The target is the bacterial addiction module toxin RelE.

Target sequence: MRVIALSTLKACWENNQALMDAREPALAWYRHVQKANWSTPADVKRDFRNASILRDGRVVFNIAGNKYRLVVWINYAYRVVYIRFIGTHAQYDAIDAQTI

Starting nanobody, numbered sequentially along the chain: EVQLQASGGGLVQAGGSLRLSCAASGRTFSRSPMAWFRQAPGKEREFVTAINSSGGRASYTDSVKGRFTISRDNAKNTVYLEMNSLKPEDTAVYYCATPDLRKVIVGFSPEEMGYWGQGTQVTVSS

Folding the sequences together gives this model.
């Protein structure tokens, strides 16, 4: 999959040193997704069993266990993953994953 | 484009209460999360609280949990901050803000917010 964008993912810990423990798990997620060939939500769930599958290509991943949430929009036809949100579990409570 | 205006600040004694308001105009308020930040003199702007677009879920910084309550009225395009049990440490200029939903949201860091209101001063005397 093409992930848009790595710089967005890096901003999580580059803008807040307290979140530095997100770095290695988020980069591991990124490297896996770059090599993944997802055609359906079932393929995503096979690779990430704890992922939440939402409507319209939206998916929520857990990063570093339950510490962080990563919200993406997947266009399966073009094999593109758009990053929409990354933050702590507490910060995730103040957003709507389906619409951001 | 979004325009935000915070109001309701003032001088209050420690242990007192204030209610701040943030009026929004322009684009669709009801689809956006809203946040409050504050900046004390000589310090960086810090996150206080945020609320999701429906008003059903909120997040608070640890120092204000149990004392502050964020709410919203989407019919009035307004966000509120009810501040109780105020402490001198709460003295700051308070700002409302919202992310630009055309951009990615990276936490609720001040660097990643899209739109800011003018601030309202809150002063808590001992």
């Amino acid at each position: 999959m093409r992930v848009i964008a790595l710089s967005t993912l890096k901003a999580c810990w580059e803008n807040n040193q307290a979140l530095m423990d997100a770095r290695e798990p988020a980069l591991a997620w990124y490297r896996h997704v770059q090599k993944a060939n997802w055609s359906t939500p079932a393929d995503v769930k096979r690779d990430f069993r704890n992922a939440s599958i939402l409507r319209d290509g939206r998916v929520v991943f857990n990063i570093a266990g339950n510490k962080y949430r990563l919200v993406v929009w997947i266009n399966y036809a073009y094999r593109v993953v758009y990053i929409r949100f990354i933050g702590t579990h507490a910060q995730y409570d103040a957003i709507d994953a389906q619409t951001i | 484009e979004v325009q935000l205006q915070a109001s309701g600040g003032g001088l209050v004694q420690a242990g007192g209460s204030l209610r701040l308001s943030c009026a929004a105009s322009g684009r669709t308020f009801s689809r956006s999360p809203m946040a409050w930040f504050r900046q004390a003199p000589g310090k960086e702007r810090e996150f206080v609280t945020a609320i999701n677009s429906s008003g059903g879920r909120a997040s608070y910084t640890d120092s204000v949990k149990g004392r502050f309550t964020i709410s919203r009225d989407n019919a009035k395009n307004t966000v509120y901050l009810e501040m109780n049990s105020l402490k001198p440490e709460d003295t700051a200029v308070y700002y409302c803000a919202t992310p630009d939903l055309r951009k990615v949201i990276v936490g609720f860091s001040p660097e990643e917010m899209g739109y800011w209101g003018q601030g309202t001063q809150v002063t808590v005397s001992s």

Every complex here is modeled, and every binding outcome is a prediction rather than a measurement.

## Step 1: A50W

Up, down or flat: binding after A50W?

Prediction: Down. In CDR2 of the binder, A50 only grazes target A94. With tryptophan there, the complex cannot be modeled reliably, perhaps because the large ring lacks room. The starting design remains the parent.

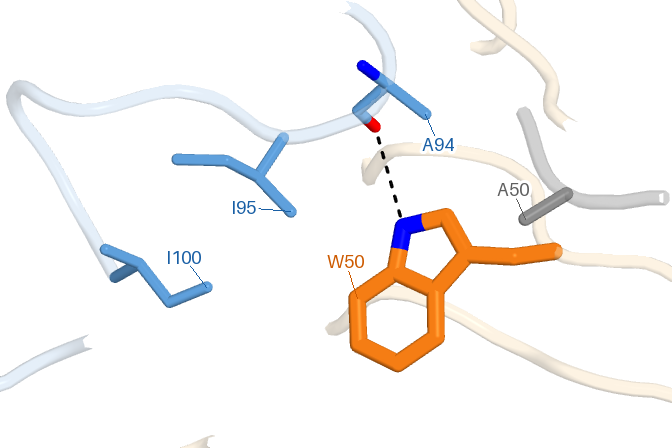
A50W near target A94, I95 and I100, with the old side chain gray, the new one orange and target residues blue. Each close-up shows one of several predicted models, with close polar atoms joined by dashes; a bond that most other predictions lack is treated as absent in the text.

## Step 2: F108M

Does the F108M variant bind more tightly than the parent?

Prediction: No, binding is weaker. F108, in CDR3, rests against target Q91, A94 and I95. Methionine gives no dependable model, but its flexible chain probably fills this spot less well than a flat ring. The parent stays.

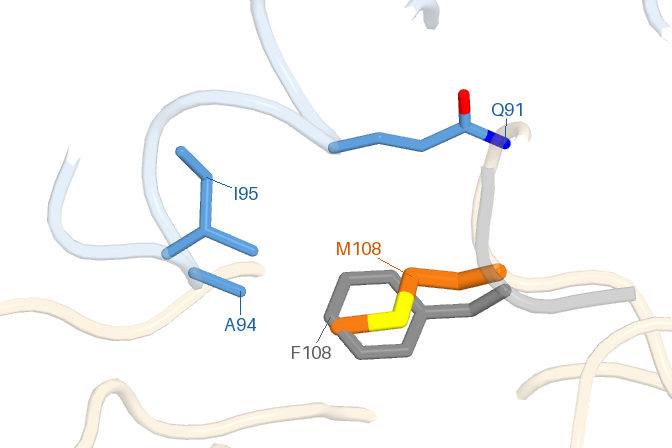
F108M beside target Q91, A94 and I95.

## Step 3: N52S+F108I

Is N52S+F108I bad news for binding?

Prediction: Yes, binding suffers badly. In CDR2, N52 lies along target A94, I95 and D96 and hydrogen-bonds to D96. Serine has less reach, and isoleucine lacks the ring of F108. The variant's placement is uncertain, and either replacement could be responsible. Both are dropped.

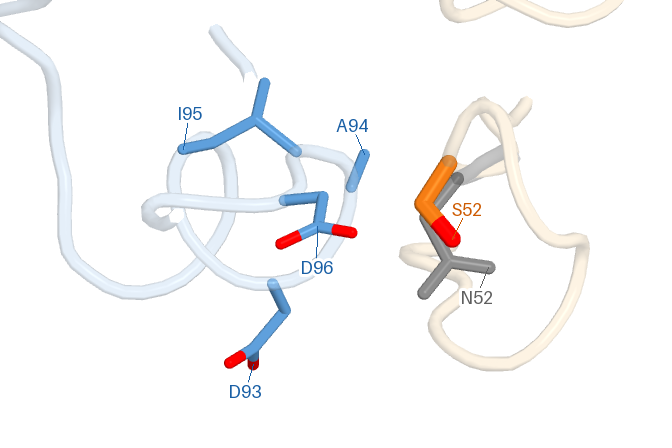
N52S near target D93, A94, I95 and D96.

## Step 4: I51M+G107V

Does I51M+G107V leave binding intact?

Prediction: No, it impairs binding. I51 in CDR2 hardly meets target A94, while G107 in CDR3 pairs backbone to backbone with target I86. Valine might crowd that pairing, though no trustworthy structure emerges and I51M may contribute. The parent is unchanged.

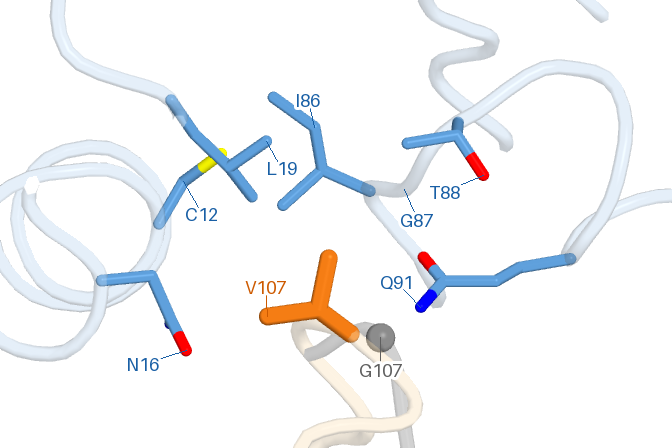
G107V amid target C12, I86, G87, T88 and Q91.

## Step 5: S109Y+E112R

Up, down or flat: binding after S109Y+E112R?

Prediction: Up. Both positions are in CDR3. S109 has no lasting contact with the target, whereas the longer tyrosine hydrogen-bonds to target Q91. E112 hydrogen-bonds to target N15, but arginine only brushes A11 and N15. The new tyrosine bond is a plausible source of the gain, although neither replacement is tested alone. This variant becomes the parent.

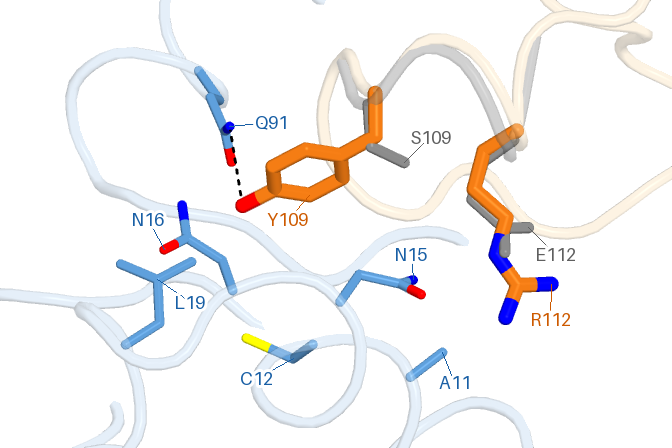
S109Y+E112R with target A11, N15 and Q91.

## Step 6: I105L+V106S

Does the I105L+V106S variant bind more tightly than the parent?

Prediction: No, binding is much weaker. In CDR3, I105 forms backbone hydrogen bonds with target R84 and I86, and its side chain touches F85 and I100. Leucine keeps all of this except I100. V106 nestles against target A11 and I86, which the small, polar serine scarcely reaches. Lost hydrophobic contact likely explains the drop, even with the backbone pairing preserved. Neither replacement is kept.

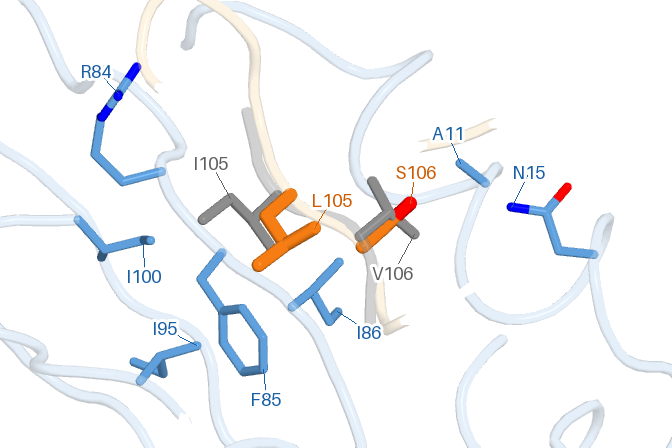
I105L+V106S with target A11, R84, F85, I86 and I100.

## Step 7: N52Y+L101Y

Is N52Y+L101Y bad news for binding?

Prediction: Yes, binding falls sharply. N52 sits close against target A94 to D96, and L101 in CDR3 makes a backbone hydrogen bond to target R84. A bulky tyrosine could crowd either site, but the modeled complex is too uncertain to say which. The parent stands.

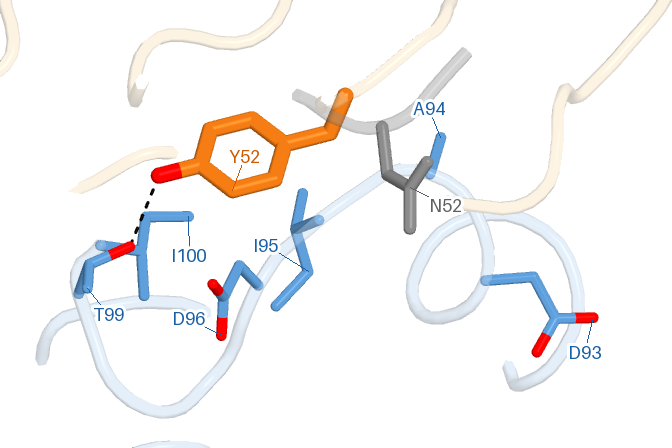
N52Y near target A94, I95 and D96.

## Step 8: N52D+L101E

Does N52D+L101E leave binding intact?

Prediction: No, it weakens binding. E101 retains the backbone bond to target R84. D52 pairs with the backbone of target A94 and still touches I95, but it puts a negative charge beside D96, where asparagine made a hydrogen bond. Binder S53 also loses its bonds to D96, and V106 its contact with target A11. Charge repulsion is a likely cause, though L101E cannot be excluded. Both are set aside.

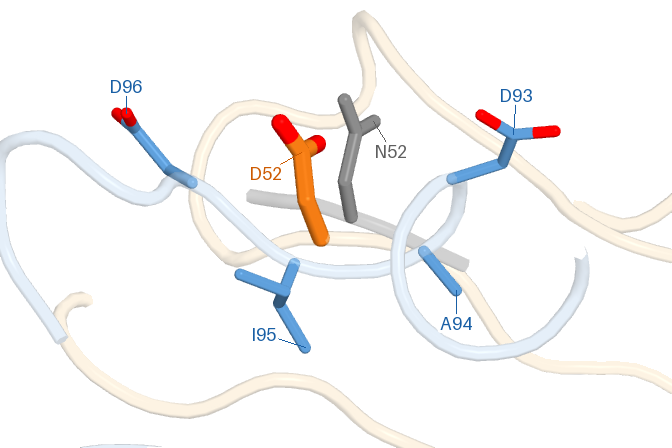
N52D beside target A94, I95 and D96.

## Step 9: F108Y

Up, down or flat: binding after F108Y?

Prediction: Down, by a lot. Tyrosine adds only a hydroxyl to the ring lying against target Q91, A94 and I95, yet no reliable complex results. The site may have neither room nor a hydrogen-bond partner for that group. The parent keeps F108.

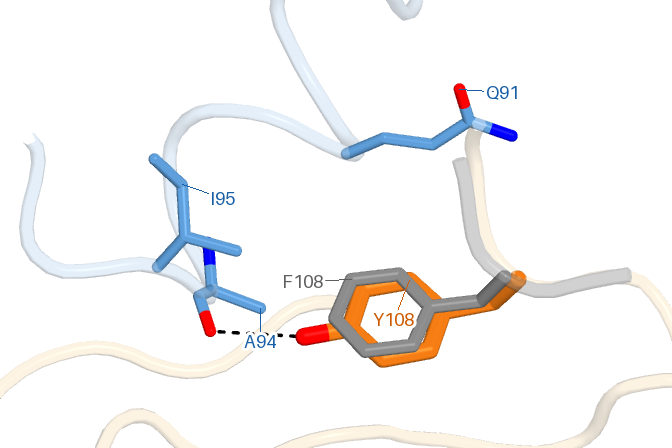
F108Y beside target Q91, A94 and I95.

## Step 10: I105T+F108Y

Does the I105T+F108Y variant bind more tightly than the parent?

Prediction: No, binding is far weaker. Threonine offers target F85 and I100 less hydrophobic surface than isoleucine, and the variant has no well-defined placement. Since F108Y alone causes a large predicted loss, this step says little about I105T. The parent stays.

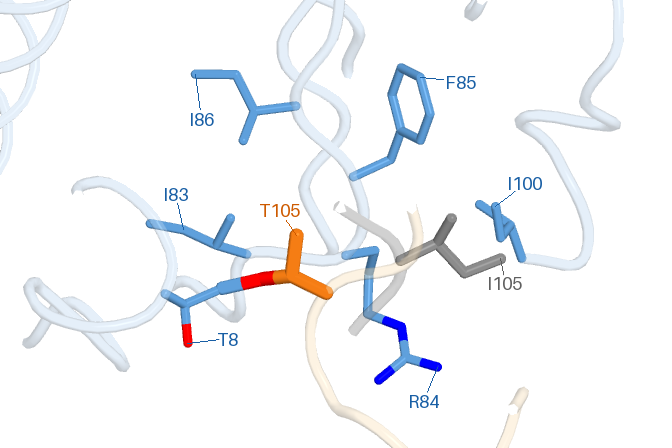
I105T near target R84, F85, I86 and I100.

## Step 11: R57F+Y109N

Is R57F+Y109N bad news for binding?

Prediction: Yes, binding suffers greatly. R57 in CDR2 forms salt bridges with target D93 and D96 and hydrogen-bonds to the backbone of D93 and I95. Phenylalanine can do neither, and asparagine may be too short to keep Y109's bond to target Q91. With no dependable structure, both explanations remain inferences. Neither replacement goes forward.

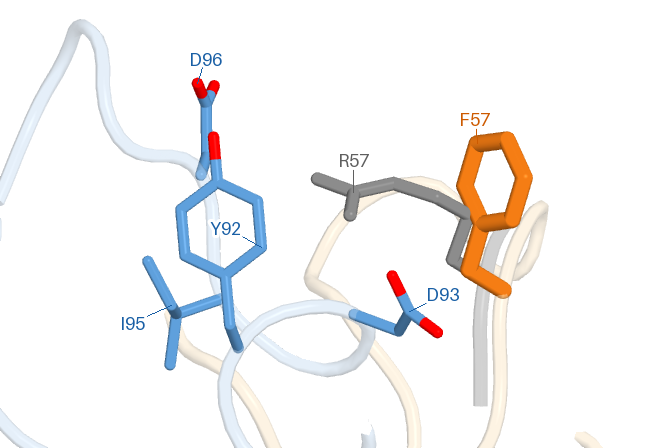
R57F near target D93, I95 and D96.

## Step 12: R57K+F108L

Does R57K+F108L leave binding intact?

Prediction: No, it impairs binding. Lysine keeps the salt bridge to target D93 but loses arginine's bridge to D96 and its bonds to the target backbone. Leucine touches target Q91 but no longer A94 or I95. Binder N52 and S53 also lose contacts with D96. Preserving charge and hydrophobicity seems insufficient here, though the two effects cannot be separated. The parent is retained.

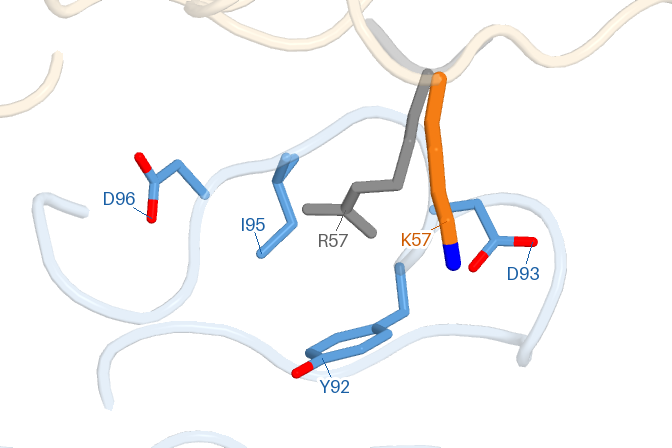
R57K near target D93, I95 and D96.

## Step 13: S54R+V106I

Up, down or flat: binding after S54R+V106I?

Prediction: Up. S54 in CDR2 just skims target D96, whereas arginine forms a salt bridge with it. The slightly larger I106 keeps valine's contacts with target A11 and I86 and also reaches C12. Elsewhere, binder R112 gains a hydrogen bond to the backbone of A11, while N52 and S53 give up bonds to D96. The added charge pairing and hydrophobic contact may both help. The pair is carried forward as the new parent.

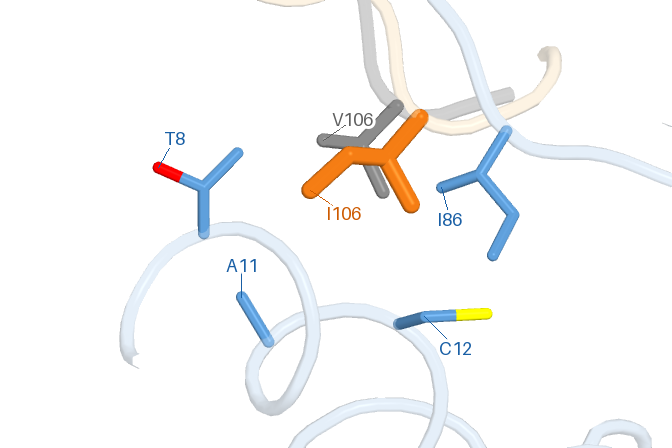
V106I with target T8, A11, C12 and I86.

## Step 14: I105Y+I106W

Does the I105Y+I106W variant bind more tightly than the parent?

Prediction: No, binding is much weaker. The two isoleucines fit against target F85 and I100 on one side and A11, C12 and I86 on the other. Large aromatic rings may force this stretch of CDR3 away from the target strand, although the model is too unsure to show it. Both isoleucines stay.

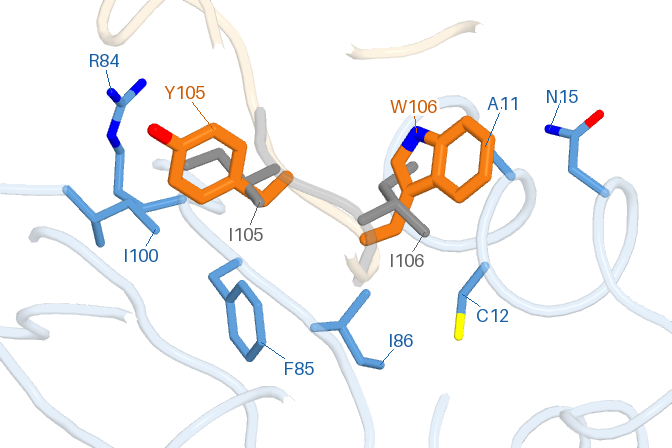
I105Y+I106W near target A11, C12, F85, I86 and I100.

## Step 15: V104P

Is V104P bad news for binding?

Prediction: No, good news: binding rises greatly. In CDR3, proline touches the same target residues as valine: T8, I83 and R84. Binder I106 gains contact with T8, and R112 loses its bond to target A11. These small shifts do not explain so large a gain. Proline restricts the backbone, so it may hold the loop in a shape suited to pairing with the target strand. This variant becomes the parent.

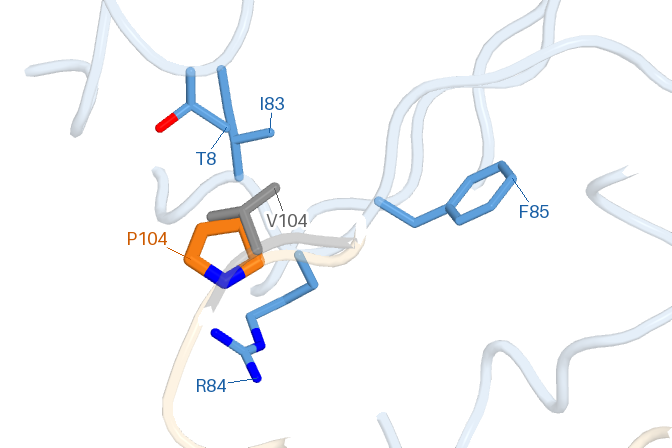
V104P against target T8, I83 and R84.

## Step 16: S53D+I106H

Does S53D+I106H leave binding intact?

Prediction: No, it severely impairs binding. S53 in CDR2 lies at the fringe of target D96 and T99, so aspartate would bring like charges together. Histidine puts a polar ring where I106 meets target T8, A11 and I86. Either could be costly, and no credible structure settles the matter. The parent stays.

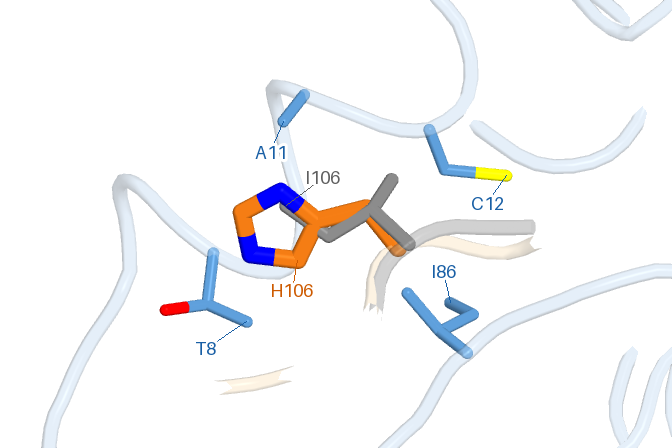
I106H near target T8, A11, C12 and I86.

## What this target wants

The best design comes from step 15. It carries S54R+V104P+V106I+S109Y+E112R, has a confidently modeled interface and is predicted to bind far better than the start.

Final sequence: EVQLQASGGGLVQAGGSLRLSCAASGRTFSRSPMAWFRQAPGKEREFVTAINSRGGRASYTDSVKGRFTISRDNAKNTVYLEMNSLKPEDTAVYYCATPDLRKPIIGFYPERMGYWGQGTQVTVSS

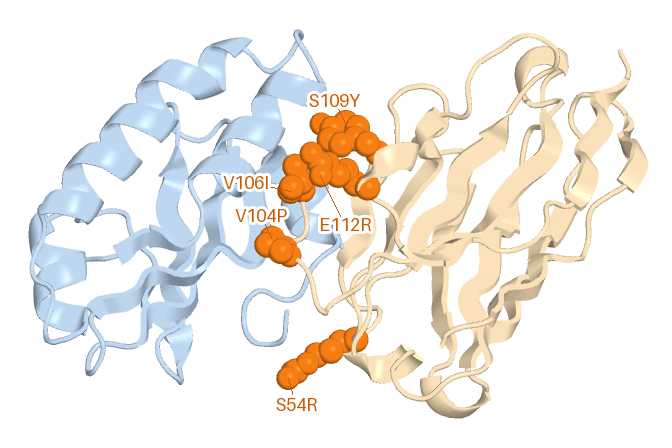
The whole final complex, with the target pale blue, the binder pale orange and side chains that differ from the start as orange spheres.

The predictions favor a CDR3 that runs along the target strand, with backbone hydrogen bonds from binder L101, I105 and G107 to target R84 and I86. Around that pairing they favor closely fitted nonpolar side chains: proline at 104, isoleucine at 105 and 106, and phenylalanine at 108, with glycine retained at 107. Tyrosine at 109 adds a hydrogen bond to target Q91. Of the retained replacements, only V104P has a predicted benefit shown in isolation.

In CDR2, the predictions favor positive charge facing the target's acidic loop and helix end, with R54 paired to D96 and R57 to D93. A compact, neutral N52 lies against target A94 and I95, and S59 hydrogen-bonds to the backbone of target A90.

They argue against tryptophan at binder position 50 and against replacing F108, even with tyrosine. More tentatively, since these replacements come in pairs, they disfavor acidic residues near target D96, the loss of R57, and polar or bulky aromatic side chains at binder positions 105 and 106.